Designing a minibinder against HmoA

An isoleucine on a loop of the target, set between a proline and a glycine, is our landmark: an oily side chain at a site that is otherwise largely polar or charged. The target is the bacterial heme-degrading monooxygenase HmoA, and our binder is a helical protein of 90 residues. Every structure and outcome here is a model's prediction, and none should be taken as an experimental finding.

The target sequence: MERRKFIFKAGAAAAVATTAGISTACSPSTGLKAGEVLHTVIFDLKHPIGSAEAKKFLTDGYNILTKVPGVLDFQVFRQCSPKNDYQYGFYMRFRNQADFDAYTAHPEHTKFVQERWDTEVSRFQESDFQTIL

The starting binder: QEEVEEELLEEMEELFELLRKYKSSSDPEDKKYYYQKIRNLMFEIIDYLYEFEEELDDEDLEYLEEFFEYLQQQFEEVYRDYIKKVVKLQ

The two are predicted to dock like this:
């Protein structure tokens, strides 16, 4: 029987390449670069934590929004801070403000908001950042 | 296998007790404390179920998942109460 998968675990990983032949990938660039935009949203779902509906929302959001041009390093998070009452987070990076503005206006983004976000998210807070130091 | 099932049941029983403690509390700071513990424990139980799914036979896993679904229903009541009485009341 196939097991339920929750989005916070690594997805079904493709078979690893040749034996121990997995080279350590070059480290990704650390931190946000000057001019880049970090787009974050913390949110609750109307679906209970751990439900199939919550998993589907997070999975669909990842698959749909990560394909919008300009989206870099899209990640889906669960909340772990004792100082924050939200349940989940979305994180995305953009090369510049123009790419973020284009994402906001993109039809696939607008469609996801109208069809899924507005229906299934009960509350959220968006925070968008650029470097200051 | 039986040790893994017992450990998961203990965590689900702890989640049930936290839900009960939340419902019996009236102080917003206590409600906030229990809510955050409940939220975190729900995620931990999900991780546990996925991590150990291959160590449990199908019948045991189905039982544990059904119990967790019951706890999710109890969580819906706690969540609505928390939003109404702690978050919206500021």
């Amino acid at each position: 029987m196939e097991r339920r998968k929750f989005i916070f675990k690594a997805g079904a990983a493709a078979a690893v390449a040749t034996t121990a032949g997995i080279s350590t990938a070059c480290s990704p660039s650390t931190g946000l670069k000057a001019g880049e935009v970090l787009h974050t949203v913390i949110f609750d779902l109307k679906h209970p934590i751990g439900s199939a509906e919550a998993k589907k929302f997070l999975t669909d959001g990842y698959n749909i929004l990560t394909k919008v041009p300009g989206v870099l390093d899209f990640q889906v998070f669960r909340q772990c801070s004792p100082k924050n009452d939200y349940q989940y987070g979305f994180y995305m990076r953009f090369r510049n403000q123009a790419d973020f503005d284009a994402y906001t206006a993109h039809p696939e983004h607008t469609k996801f908001v109208q069809e899924r976000w507005d229906t299934e998210v009960s509350r959220f807070q968006e925070s968008d950042f650029q470097t200051i130091l | 296998q039986e040790e893994v099932e017992e450990e998961l049941l203990e965590e689900m029983e702890e989640l049930f007790e936290l839900l009960r403690k939340y419902k019996s509390s009236s102080d917003p700071e206590d409600k906030k404390y229990y809510y955050q513990k409940i939220r975190n424990l729900m995620f931990e139980i999900i991780d546990y179920l996925y991590e150990f799914e291959e160590e449990l036979d199908d019948e045991d896993l189905e039982y544990l998942e059904e119990f967790f679904e019951y706890l999710q229903q109890q969580f819906e009541e706690v969540y609505r109460d928390y939003i109404k009485k702690v978050v919206k009341l500021q």

Our landmark is the target's I49. The binder's M42, F43 and I46, on helix 2, gather around it, along with Q72 and F75 from helix 3. Nearby, the binder's R39 hydrogen-bonds to the backbone of the target's S81, N84 and Y86, and the binder's D47 forms a salt bridge with the target's R78. Each step makes one or more swaps in the binder, always starting from the best design so far and compared with it.

Step 1. We begin with Q36I, on helix 2, and the design ranks higher. The glutamine lies against the target's P82 and hydrogen-bonds to the P82 backbone and to D85. Isoleucine gives up those bonds but rests along the target's loop from P82 through K83 and N84 to D85. Exposed hydrogen bonds compete with water, so a snug nonpolar surface may be worth more here. The binder also shifts, bringing its N40 against the target's C80 and breaking the salt bridge between its D58 and the target's R3. We carry I36 forward.

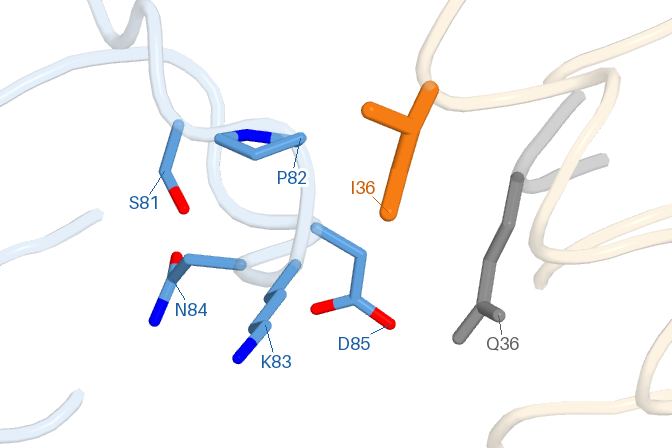
Q36I beside target residues S81 to D85, with the old side chain in gray, the new one in orange and the target's residues in blue. Dashes in these pictures mark polar contacts in a single prediction; the text goes by what most predictions agree on, which may be fewer bonds.

Step 2. Next comes M42S, also on helix 2, which ranks far lower. The methionine only grazes the target's I49 at this stage, and serine does much the same, so that contact hardly explains the drop. The binder does move, and its F75 comes away from I49. Perhaps the long nonpolar side chain supports the residues around it in a way that a small polar one cannot. M42 stays.

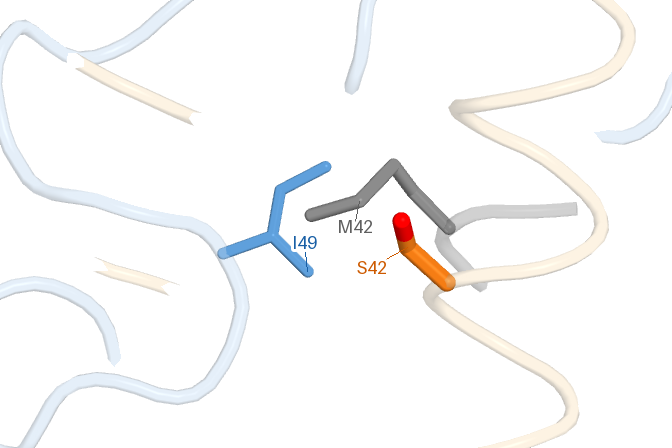
M42S near the target's I49, with the old binder laid onto the new pose.

Step 3. Y35F, I36Q, F43W and E55L go in together on helix 2, and by the model the result is much less likely to bind. Position 35 loses its hydroxyl and most of its contact with the target's D85. Glutamine at 36 reaches only P82, where isoleucine covers the loop. Tryptophan at 43 meets the same target residues as phenylalanine, namely I49, R78 and Y88, and position 55 stays clear of the target. Undoing step 1 plausibly contributes, but we cannot divide the blame, and we keep none of these swaps.

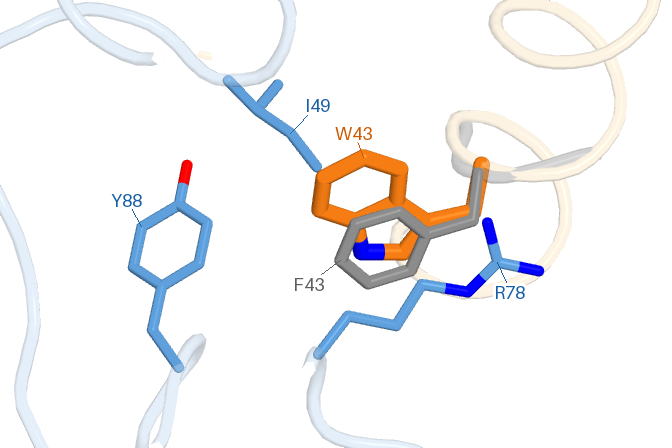
F43W among the target's I49, R78 and Y88, with the old binder laid onto the new pose.

Step 4. With I36Y alone, the design ranks far lower. Tyrosine still lies against the target's P82 and D85, and it adds a hydrogen bond to D85, but isoleucine's contacts with K83 and N84 disappear. The neighboring Y35 of the binder also loses touch with D85. A compact, branched side chain seems to follow this loop better than a large flat ring, and as in step 1, the residue offering a hydrogen bond is the less favored. We stay with I36.

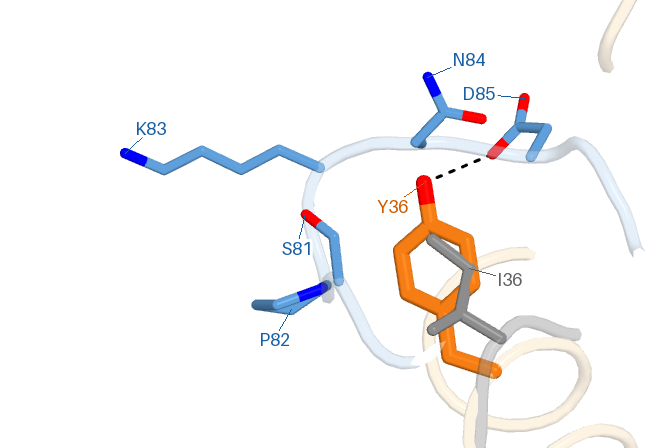
I36Y alongside the target's S81, P82, K83, N84 and D85.

Step 5. Over on helix 3, Y82G puts the design far lower in the ranking. The tyrosine leans on the target's D85 and hydrogen-bonds to it, while glycine has no side chain to do either. The binder shifts, and its F75 leaves the target's I49. Glycine also tends to destabilize helices, so the cost may come from both a lost contact and a looser helix. Y82 is retained.

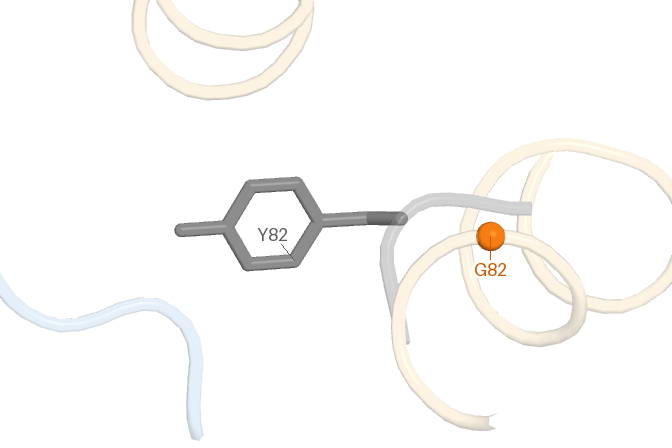
Y82G, with the old binder laid onto the new pose and no target residue close enough to be drawn.

Step 6. The swap K32R, on helix 2, leaves the rank about the same. Lysine just brushes the target's K83 and D85. Arginine hydrogen-bonds to the K83 backbone and settles against D85 in a salt bridge. That looks attractive, but at the wet edge of an interface, such bonds may only repay the cost of displacing water and holding a flexible side chain still. The best design so far keeps K32.

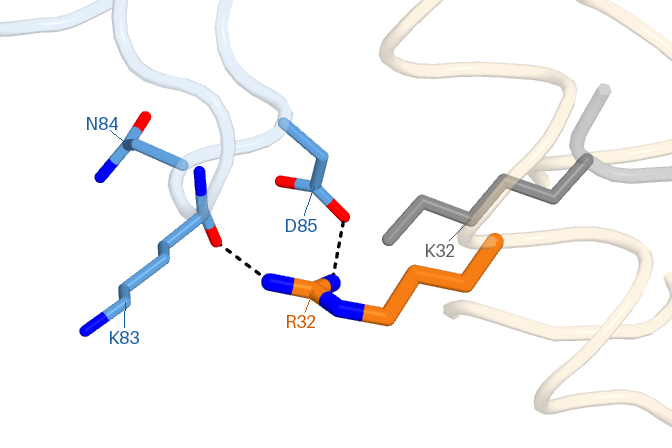
K32R next to the target's K83, N84 and D85.

Step 7. Now we try Y48L, on helix 2, and by the model the design is about as likely to bind as before. Neither tyrosine nor leucine makes a lasting contact with the target. Leucine sits comfortably in helices, and the position probably has little say in recognition. The swap is not carried forward.

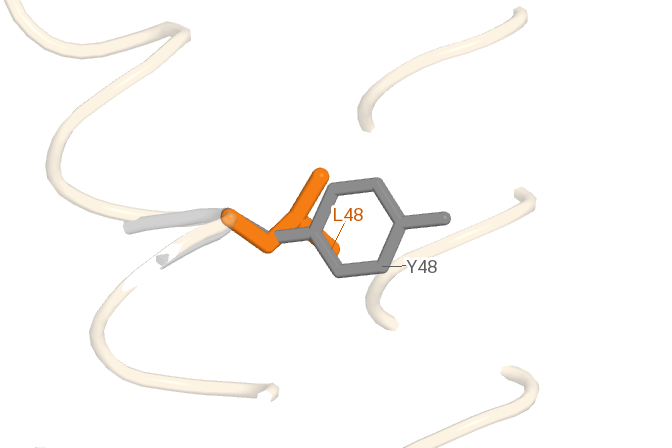
Y48L, with the old binder laid onto the new pose and no target residue near enough to show.

Step 8. F75L, on helix 3, ranks about level with the best design so far. Phenylalanine presses against the target's I49, which the smaller leucine scarcely reaches. Meanwhile the binder's F43, D47 and L49 pick up contacts with the target's A10, K9 and I7, respectively. These may offset the loss, or the ring may simply be dispensable as long as the position stays nonpolar. We continue with F75.

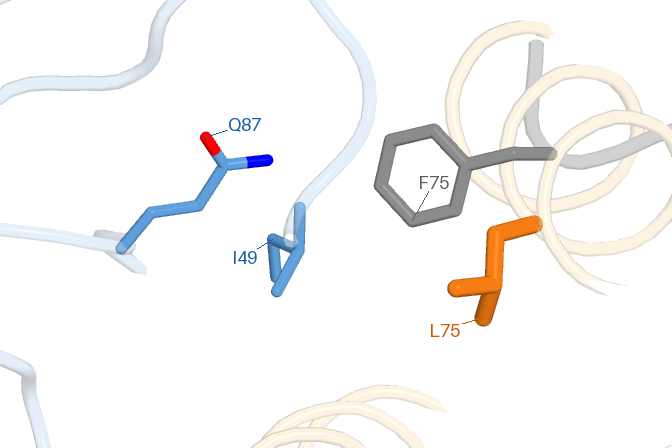
F75L near the target's I49 and Q87.

Step 9. Back on helix 2, N40E makes the design more likely to bind, by the model. Asparagine rests against the target's C80, whereas glutamate only skims Q79 and C80, so its own contacts do not account for the gain. Around it, the binder's Y35 trades contact with D85 for a hydrogen bond to the target's Q87, and its R39 and M42 close on I49, although I36 lets go of K83 and N84. Glutamate favors helices more than asparagine does, and it may help seat this stretch. E40 joins the best design so far.

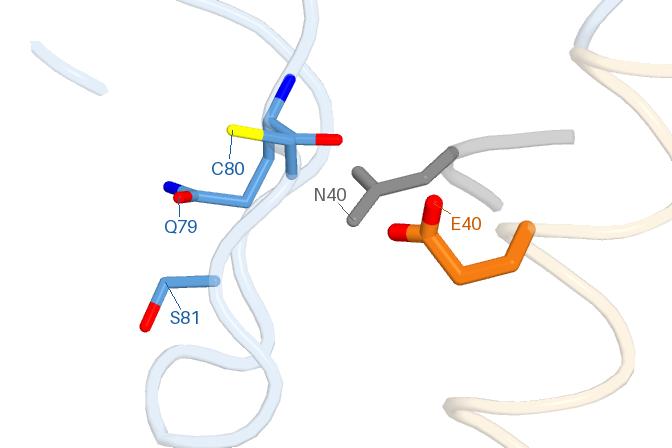
N40E facing the target's Q79, C80 and S81.

Step 10. We return to position 42 with M42Q, and the design ranks much lower. Glutamine is close to methionine in length, and it too lies against the target's I49, but it brings a polar amide to an oily surface. The binder shifts: its R39 leaves I49, and its hydrogen bonds from Y35 to the target's Q87 and from Q72 to the G50 backbone are lost. Together with the serine result, this suggests that length alone is not enough and polarity is unwelcome. We keep M42.

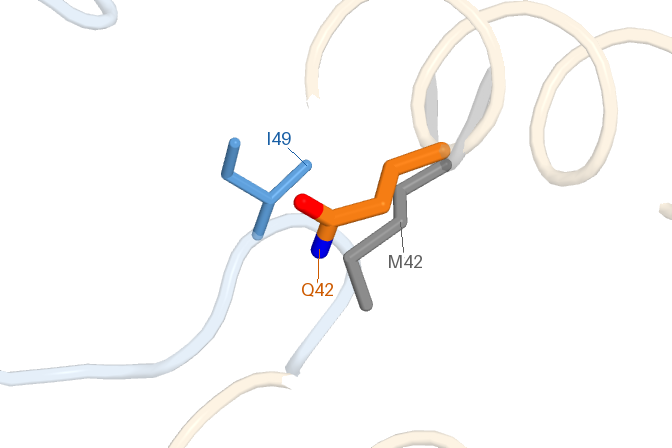
M42Q against the target's I49, with the old binder laid onto the new pose.

Step 11. By the model, Y79T on helix 3 is far less likely to bind. The tyrosine lies against the target's D44 and hydrogen-bonds to both D44 and S122. Threonine also has a hydroxyl, but on a much shorter side chain, and it manages only a faint touch on Q87 as the binder moves. The likely lesson is that the ring delivers the hydroxyl to where its partners are. Y79 remains.

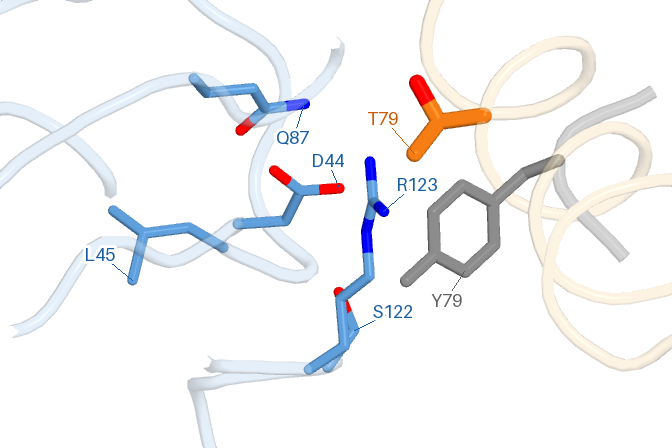
Y79T with the target's D44, L45, Q87, S122 and R123.

Step 12. Here R39H, E51D and E53T on helix 2 are combined with Y79F on helix 3, and the design ranks far lower. The model cannot place this binder with confidence, so we have no new contacts to read. Beforehand, R39 touches the target's I49 and Q79 and bonds to the backbone of S81, N84 and Y86, while E51 and E53 have no lasting partners. Histidine lacks arginine's reach, and phenylalanine lacks the hydroxyl that Y79 offers to D44 and S122. Those are the natural suspects, but neither is tested alone, and the whole set is dropped.

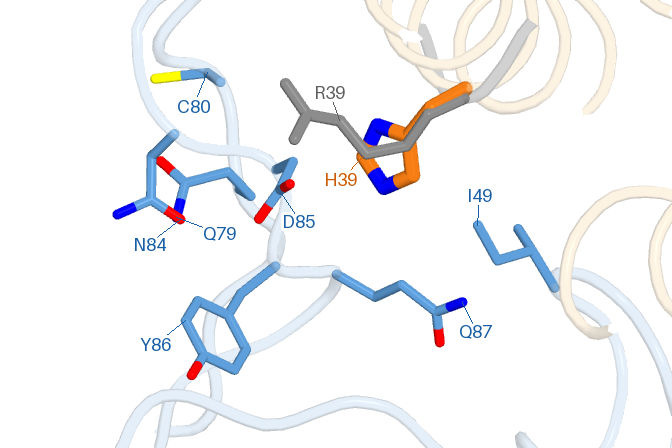
R39H near the target's I49, Q79, C80 and N84 to Q87, with the variant laid onto the earlier design's pose.

Step 13. Y79R, on its own, ranks lower. We might expect arginine to pair with the target's D44, but it hydrogen-bonds to the backbone of L45 and K46 instead, and tyrosine's links to D44 and S122 are gone. In the shifted pose, the binder's R39 and M42 also leave I49. The drop is smaller than with threonine, perhaps because a long side chain can still find partners. We hold on to Y79.

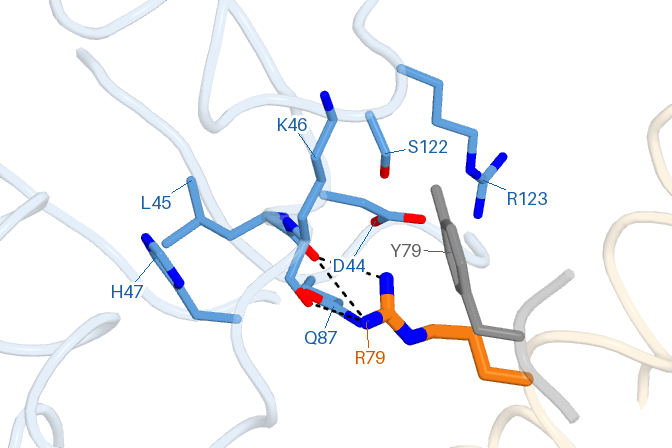
Y79R amid the target's D44 to H47, Q87, S122 and R123.

Step 14. I36N, F43Y and Y50E on helix 2, with E76Q on helix 3, give a design that ranks much lower. Residues 36, 43 and 76 keep their contacts, and each adds a hydrogen bond to the target's backbone, at P82, Q87 and K46 respectively. Position 50 goes from no lasting contact to brushing the target's M1, and the binder's Y35 loses its bond to Q87. Making positions 36 and 43 more polar may cost more than the new bonds return, though no swap is isolated. None is carried forward.

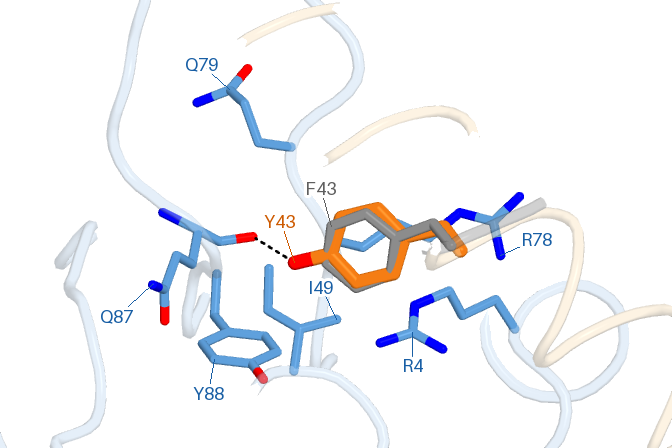
F43Y surrounded by the target's R4, I49, R78, Q79, Q87 and Y88.

Step 15. With M42L, the design is less likely to bind, by the model. Leucine preserves the nonpolar contact with the target's I49, yet the binder shifts, and its R39 comes off I49 while its Q72 lies less closely against G50. The penalty is milder than for serine or glutamine. All of this fits the idea that position 42 needs a nonpolar side chain, preferably with methionine's unbranched, flexible shape. M42 stays in place.

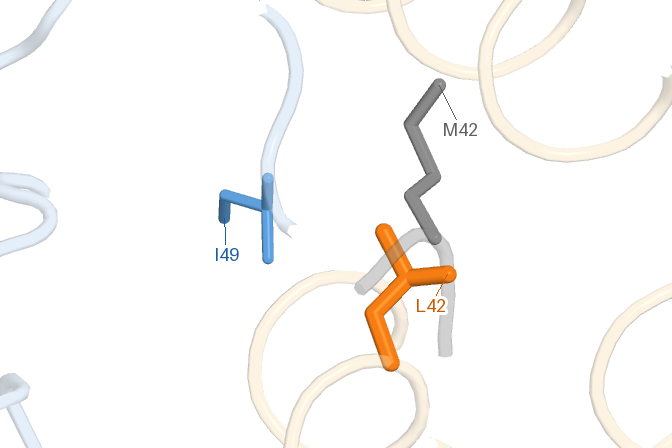
M42L beside the target's I49.

Step 16. I46S, Y50E and E53A on helix 2 come together with L89N near the binder's tail, and the design ranks higher. Isoleucine at 46 lies against the target's I49 and G50, while serine only lightly touches G50 and K55. Glutamate at 50 forms a salt bridge with the target's K55, where tyrosine has no lasting partner, and the binder's Q72 gains a hydrogen bond to the I49 backbone. Positions 53 and 89 stay out of contact. Y50E makes no such bridge in step 14, so the smaller residue at 46 may open the way, but the credit belongs to the group. We keep all four.

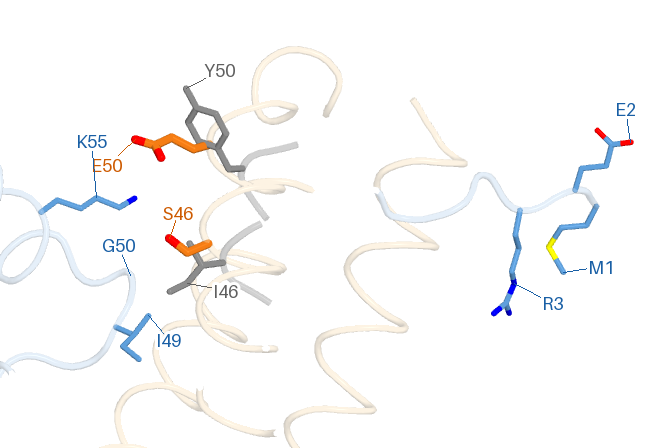
I46S and Y50E with the target's M1, E2, R3, I49, G50 and K55.

That gives us the best design overall, carrying Q36I, N40E, I46S, Y50E, E53A and L89N. It ranks far higher than the start, and the model is confident in its predicted interface.

The final binder: QEEVEEELLEEMEELFELLRKYKSSSDPEDKKYYYIKIRELMFEISDYLEEFAEELDDEDLEYLEEFFEYLQQQFEEVYRDYIKKVVKNQ

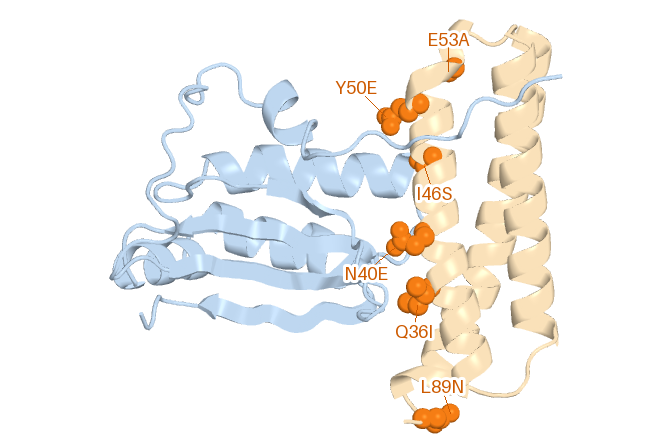
The whole final complex, with the target in pale blue, the binder in pale orange and the side chains that differ from the start as orange spheres.

So what does this target want? The predictions favor nonpolar cover for its I49, supplied by the binder's M42, F43 and F75. Methionine is preferred at 42, while leucine is tolerated at 75. They favor a compact nonpolar residue at 36 against the target's P82, and tyrosines at 79 and 82, the first reaching the target's D44 and S122 and the second its D85. Glutamate is preferred to asparagine at 40, apparently for indirect reasons.

The modelled interface also uses the binder's R39 and Q72 to bond to the target's loop backbones, and its E10, D47 and E50 to pair with the target's R3, R78 and K55. None of these is tested alone, and serine at 46 is likewise supported only as part of a group.

The predictions advise against polar or branched replacements at 42, a bulky ring at 36, and giving up either tyrosine on helix 3. Nor do they reward extra hydrogen bonds for their own sake: at this site, a side chain's shape and fit appear to matter more.